The starting design is a nanobody modelled against a DUF4232 domain-containing protein from Pseudofrankia, with its CDR loops lying across a patch of strands and neighboring loops.

Target sequence: MTVTACDGGDGSSVEPPVGTSTAGTSEPATPGTGGPTSPTGSASQGSGVGTTRPPTTAPAVPTCAASVLAAAIAGSEGAAGTVYTRITLTNNSSARCTLRGYPGASFADAAGNQLGAPADRTGNAGAAVVLAGGGKAEFTVLIAQTGALPGCDTPAGSTSAANLRVYPPDNTVALLVPMPQGQLACKSPSIHQLRVTSVAASR

Starting nanobody: QVQLVESGGGLVRTGGSLRLSCAASGSTSDELVTKWYRQAPGLQREWIATIEDSRFIYYASSVEGRFTGSRENEETVYLYLNNLEPEDTAVYYCEVFDLDEFKSYWGQGTQVTVSS

Modelled complex:
Amino acid sequence: MTVTACDGGDGSSVEPPVGTSTAGTSEPATPGTGGPTSPTGSASQGSGVGTTRPPTTAPAVPTCAASVLAAAIAGSEGAAGTVYTRITLTNNSSARCTLRGYPGASFADAAGNQLGAPADRTGNAGAAVVLAGGGKAEFTVLIAQTGALPGCDTPAGSTSAANLRVYPPDNTVALLVPMPQGQLACKSPSIHQLRVTSVAASR
Amino acid sequence: QVQLVESGGGLVRTGGSLRLSCAASGSTSDELVTKWYRQAPGLQREWIATIEDSRFIYYASSVEGRFTGSRENEETVYLYLNNLEPEDTAVYYCEVFDLDEFKSYWGQGTQVTVSS
């Protein structure tokens, strides 16, 4: 089986997705806070900060934080140069929360260090998924096999991947998913071994 | 329901070329992977190509260099068969794997016959 895994179509660097909508979400600290007691404006304000602020009213169903989610492999398919791996994200809290957009993904060694490039996004973003307690969302990771990737098909170019680091959409904290024994990661950060689809409701 | 139609088969002389088409209709997903297989009389079905996107196209060694796959759009993929030989005679099938549903769909096949 001959595999040609690369051309120039992907162009950009891969980053964890930022899947949340900006549809008026925001946080309450506001500021309003009335806070500021004597006009010292503290807390709140709001003032002059160059960061994006949440809306003054939180959304009715907040984004699922990584701390309430568990990630696990639900199945795999393929083997002709790419393995398609289905990952579930389960809401382990009792409260509803929302996921929308693309997870981030990268391989990691047993010590937790990232191996190779983070995943590219593939397909189109899907609709938001609302998870009740115990609810599940799913996405697919496309894992190009190192034997199919020039630069990764030698012992020097690849290494064992202990885990897949999964960043749920709009999260900067990763969940670790143990990989099957023998999974190899491409060491080079310029070789794009991984792609992810957006999250969708579990069927 | 995804419906797959292969087309473009036919009779061609040795050294000739054909373009096969795999068209998936009824899908709401744009995350499809198309795989091509062929089955010659009396033999097992053989994988010959996988087209994910423009960057990830894989070929069996038996056809590499002669066959070229390309994705026209989310629903349609072509397989160009060049320098055909009598041993390329087979029914050619496409399989579409939907990454969102995590499920495969198969076409009914298109006959390619290469005469000497």

Residues are numbered sequentially along each chain, not by an antibody convention. The binder's CDR3 lays F97, L99 and F102 on the strands around the target's Y84. In CDR2, E52 hydrogen-bonds to the target's T82 and Y84 and, like D53, forms a salt bridge with its R195. CDR1 reaches the target loop at G123 and N124. All structures and outcomes here are computed, and no affinity has been measured. Each candidate makes replacements in the running best, initially this design, and is compared with it.

L99E, in CDR3, gives a much poorer predicted binder. The leucine rests on the target's Y84 and L142, while its backbone hydrogen-bonds to R86 and T140. With glutamate, no reliable binding mode emerges. A carboxylate is costly to strip of water, and this greasy spot probably offers little in return.

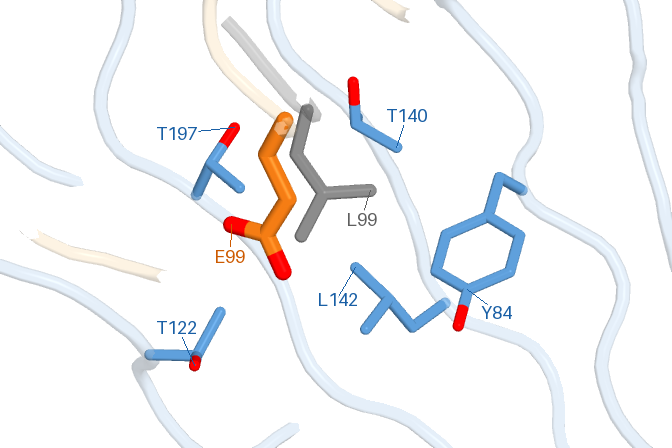
L99E beside the target's Y84, T140 and L142, with the old side chain gray, the new one orange and target residues blue. Here and below, any dashes link polar atoms that lie close in one sampled model; the text follows the consensus of the predictions, so the two can differ.

The next candidate combines R55T, I57F and F102W, and predicted affinity is far lower. The binder's R55 forms a salt bridge with the target's D120, I57 only grazes T4, and F102 lies over the target's G75 to E77, Y84, R86 and T140. The variant cannot be placed with confidence. Losing the charge or crowding in a larger ring could each do harm, but the effects cannot be separated.

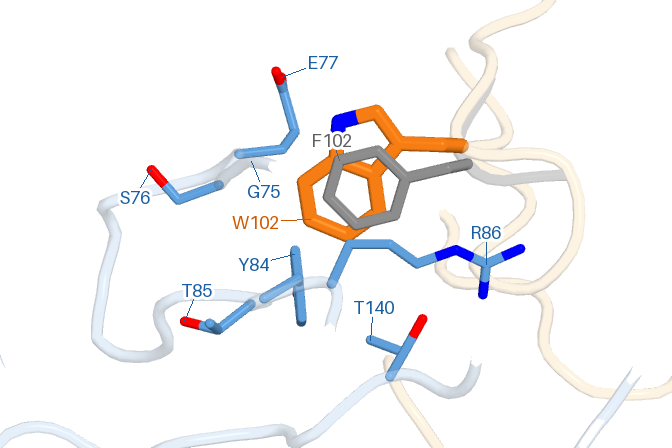
F102W laid onto the earlier design's pose, with the target's G75 to E77, Y84 and R86.

E52L is computed to be unfavorable. Leucine packs against the target's L142 and R195 but cannot reproduce the glutamate's hydrogen bonds or salt bridge. The nanobody shifts: its K35 reaches the target's T82 and Y84, while its D53 and R55 lose their salt bridges. The acid seems to help anchor CDR2 beside R195.

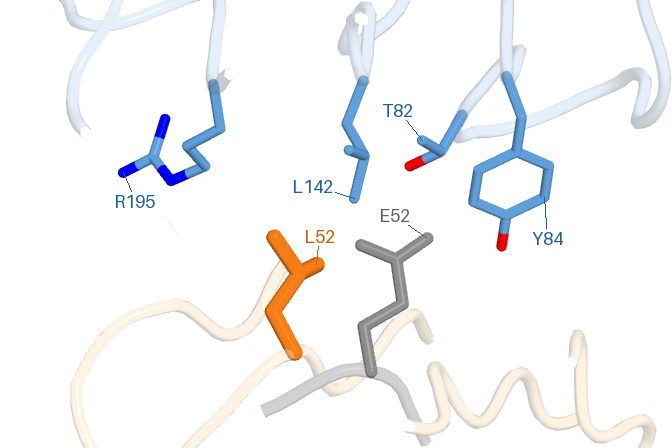
E52L among the target's T82, Y84, L142 and R195.

D30G, in CDR1, makes a better predicted binder and becomes the running best. The aspartate packs on the target's G123 and N124 and hydrogen-bonds to N124, whereas glycine merely brushes that residue. Lost contacts do not explain a gain, though glycine may let the loop settle more comfortably. In this design the binder's neighboring E31 hydrogen-bonds to the target's T122 and the backbone of G123.

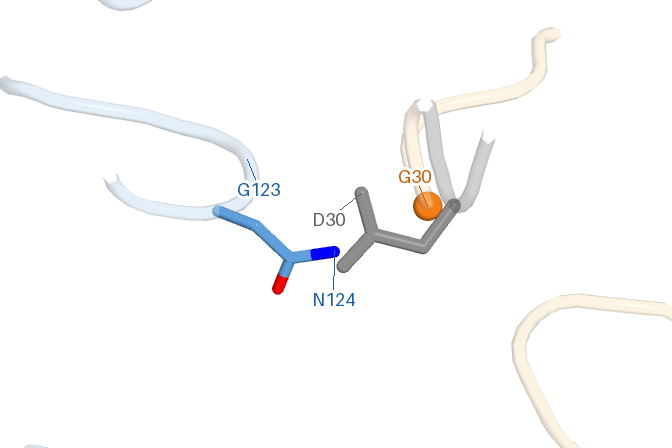
D30G next to the target's G123 and N124.

With F102I, predicted affinity is much lower. The phenylalanine spreads across the target's strands from G75 to T140, and the isoleucine variant finds no dependable pose. Both side chains are hydrophobic, so shape is the likely issue: a flat ring can lie close over glycine and serine in a way that a branched chain cannot.

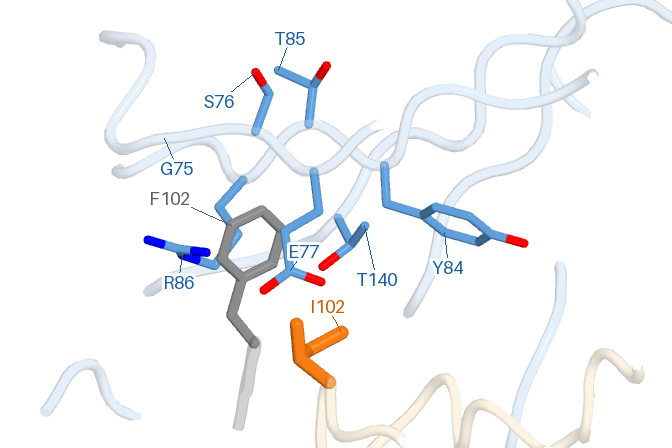
F102I with the target's G75 to E77, Y84, R86 and T140.

Together, E31D, Y59P and F97L are computed to be strongly unfavorable. The binder's E31 bonds to the target loop at T122 and G123, F97 packs on the target's E77 and Y84, and Y59 now has no lasting contact. No convincing complex forms. A shorter acid, a proline-constrained backbone and a missing ring are all plausible causes.

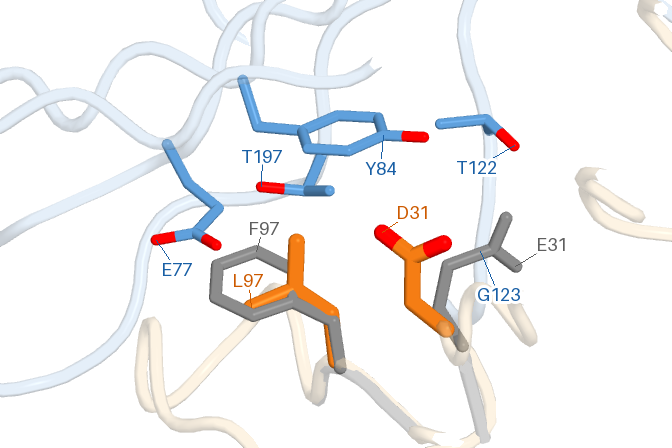
E31D and F97L laid onto the earlier design's pose, with the target's E77, Y84, T122 and G123.

The candidate carrying V33A, I57R and Y59F is a far poorer predicted binder, with no well-defined pose. Of these binder residues, only V33 steadily touches the target, at Y84. Alanine would shrink that contact, but the two CDR2 replacements could also disturb the nanobody itself, so the cause stays open.

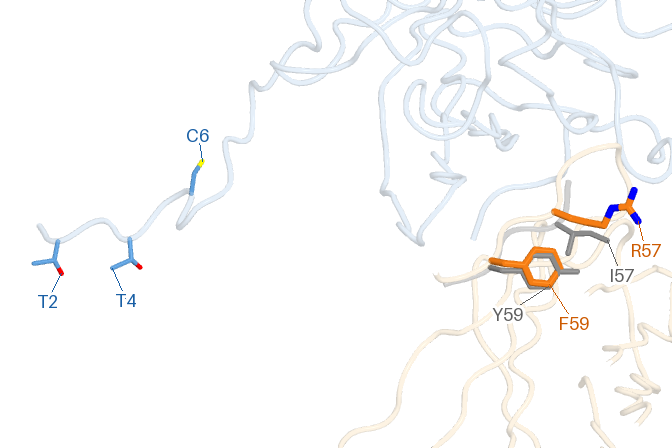
I57R and Y59F near the target's T2, T4 and C6.

Predicted affinity is lower with F56Y. Either ring packs on the target's R195, as aromatics often do against arginine. The added hydroxyl finds no partner here, and the binder's D53 loses its salt bridge to R195, which may account for the decline.

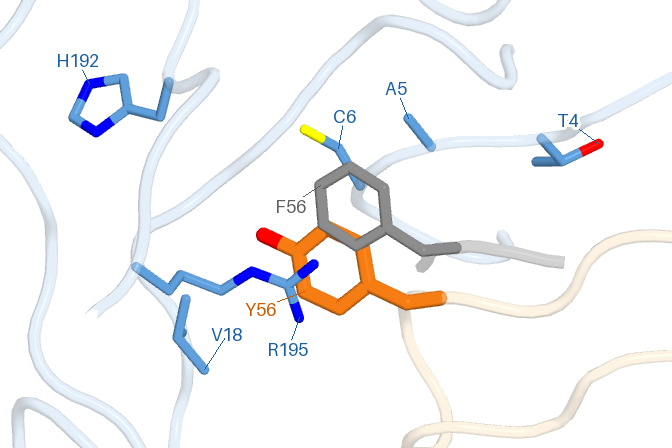
F56Y with the target's H192 and R195.

S54G, also in CDR2, yields a poorer predicted binder. Neither serine nor glycine keeps a contact with the target, yet the pose moves. The contacts offer no explanation, although glycine could loosen the turn that presents the neighboring side chains.

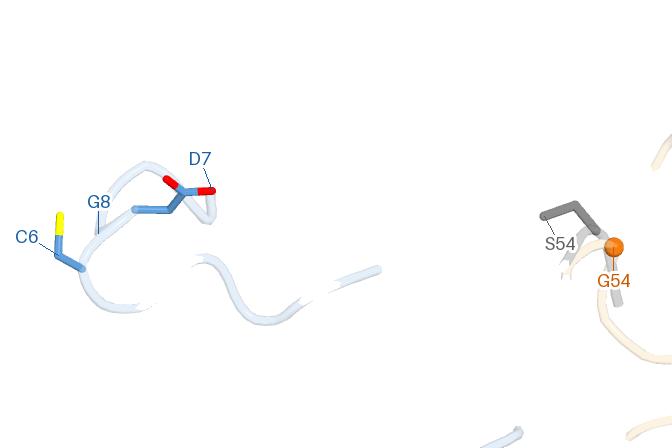
S54G near the target's C6, D7 and G8.

The combination of S29E, I57L and S104T is computed to be unfavorable. The binder's position 29 loses a glancing touch on the target's N124, position 57 stays out of contact, and T104 just reaches the target's E77. The larger change is indirect: the nanobody repositions, and its K35 gains hydrogen bonds to the target's A80 and T82 backbone while its E52 lets go of Y84. No one replacement can be held responsible.

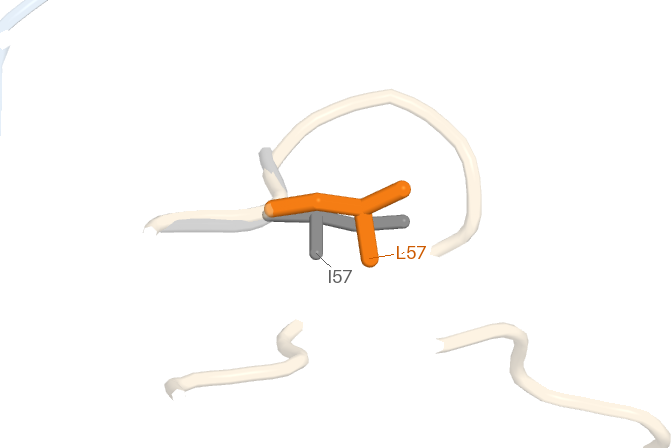
I57L, with the old binder laid onto the new pose and no target residue close enough to draw.

For D100V, in CDR3, predicted affinity is higher, and this candidate takes over as the running best, keeping G30. Old and new residues both hydrogen-bond to the target's R86 through their backbone, so the acid is not needed for that contact. The binder's E101 gains a backbone bond to R86 as L99 loses one. Valine, which suits an extended backbone, may help the loop lie along this strand.

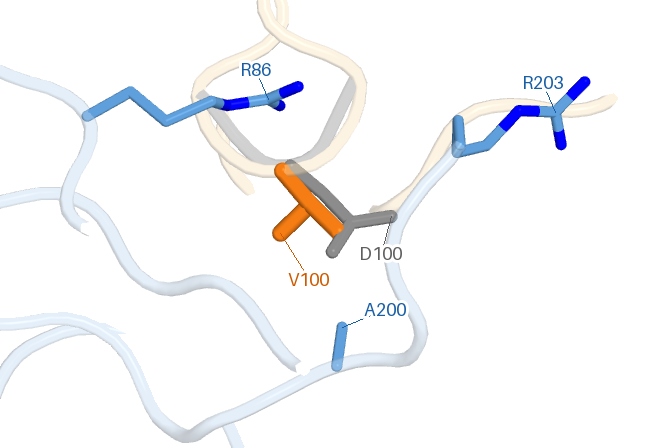
D100V beside the target's R86, A200 and R203.

F56I, F97Y and F102P together make a much poorer predicted binder, and its placement is unresolved. The candidate removes the ring on the target's R195, adds a hydroxyl beside its E77 and Y84, and puts proline where the broad phenylalanine contact lies. The earlier isoleucine result makes position 102 a suspect, without clearing the others.

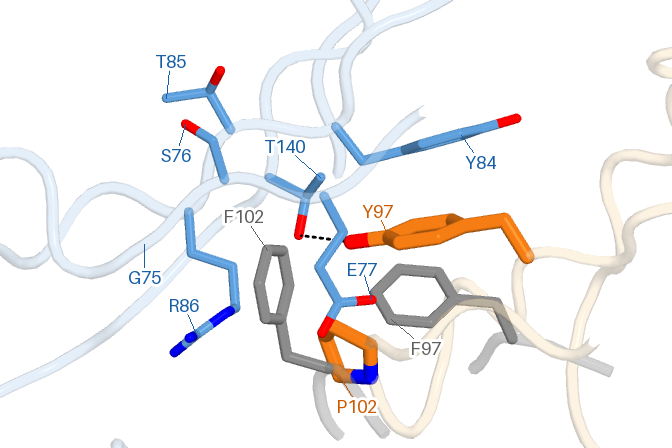
F102P and F97Y with the target's G75 to E77, Y84 and R86.

Predicted affinity is lower when E31N, F56Y and E101K are combined. The binder's N31 keeps its backbone partner at the target's N124 but loses the bond to G123, and Y56 still rests on R195. K101 gives up the glutamate's salt bridge with the target's R203 and its backbone bond to R86. The binder's K35 and D53 lose salt bridges too. Reversing the charge near two arginines is a plausible liability, though it is not tested alone.

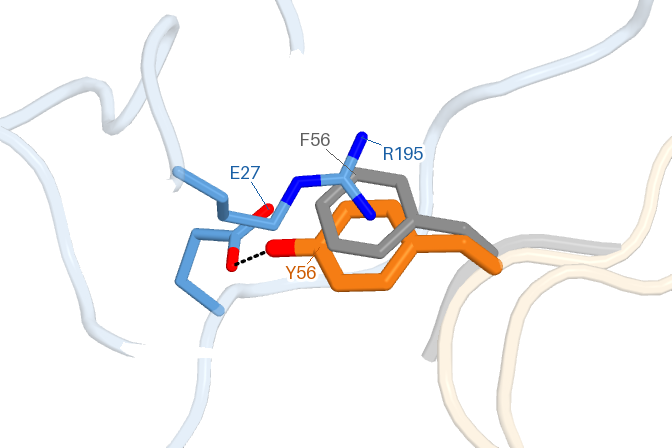
F56Y with the target's E27 and R195, the old binder laid onto the new pose.

F56Y by itself, now alongside V100, is computed to be unfavorable. This time the hydroxyl does find a partner, the target's D120, while the ring stays on R195. However, the pose shifts and the binder's E101 loses its backbone bond to the target's R86. A hydrogen bond gained locally apparently need not pay for adjustments elsewhere.

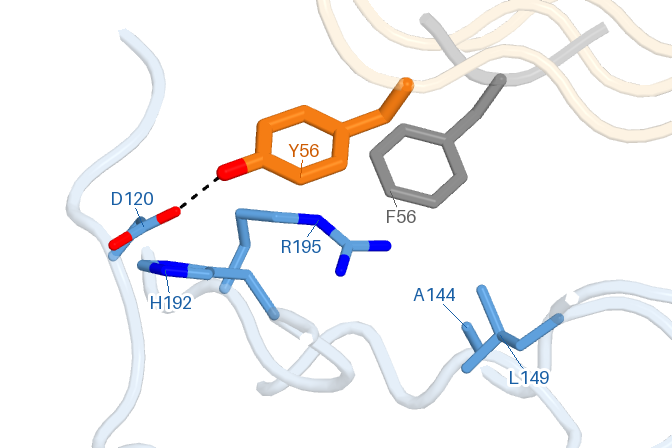
F56Y among the target's D120, L149, H192 and R195.

The candidate with K35T, E52Y and F102V is a far poorer predicted binder. It removes the salt bridges from the binder's K35 to the target's E77 and from E52 to the target's R195, along with the ring at 102. No trustworthy pose remains, in keeping with the separate losses seen at positions 52 and 102.

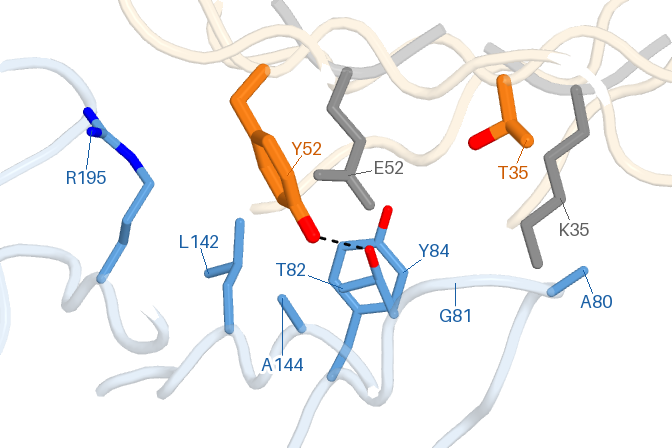
E52Y and K35T with the target's T82, Y84, L142 and R195.

V33S, F56Y and S104R together are computed to be favorable, and all are carried into the new running best. The binder's S33 still packs on the target's Y84 and adds a hydrogen bond to it. Y56 bonds to the target's D120 and packs on R195. Where serine had no steady partner, R104 forms a salt bridge with the target's E77 and bonds to the G78 backbone. As the pose shifts, the binder's K35 leaves E77 for A79, A80 and T82, and its E52 releases T82. Since F56Y alone is unfavorable, the gain probably depends on one or both of its companions, but neither is tested separately.

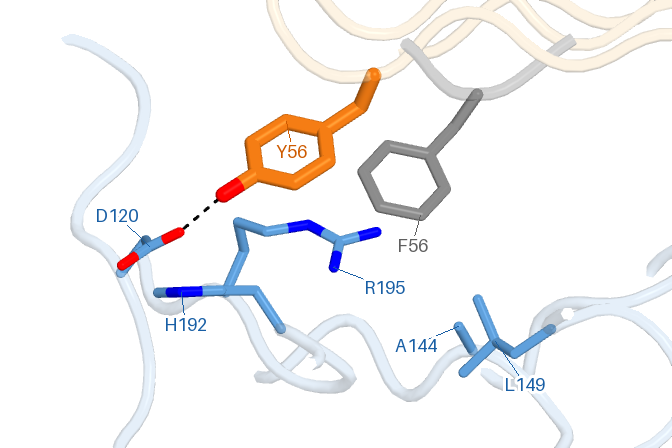
F56Y with the target's D120, A144, L149, H192 and R195.

The best design overall therefore carries D30G, V33S, F56Y, D100V and S104R. It is a far better predicted binder than the start, with a confidently modelled interface.

Final nanobody: QVQLVESGGGLVRTGGSLRLSCAASGSTSGELSTKWYRQAPGLQREWIATIEDSRYIYYASSVEGRFTGSRENEETVYLYLNNLEPEDTAVYYCEVFDLVEFKRYWGQGTQVTVSS

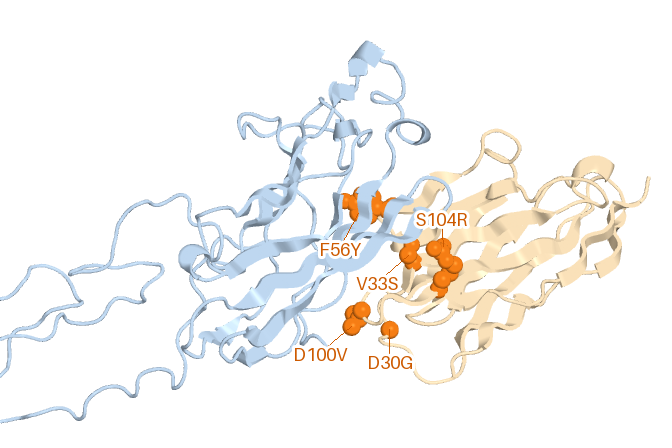
The whole final complex, with the target pale blue, the binder pale orange and side chains that differ from the start as orange spheres.

Against this target, the predictions favor a hydrophobic CDR3 core around the target's Y84: phenylalanine at binder position 102, leucine at 99 and, less directly tested, phenylalanine at 97. Around that core they favor complementary charges, most clearly the binder's E52 against the target's R195. Its E101 against R203 and R104 against E77 fit the pattern, though the evidence comes from combined replacements. Glycine at 30 and valine at 100 are preferred to aspartate, while serine at 33 and tyrosine at 56 are supported only as a set with R104. The predictions argue against an acid at 99, losing the ring at 102 or the charge at 52, glycine at 54, and tyrosine introduced alone at 56.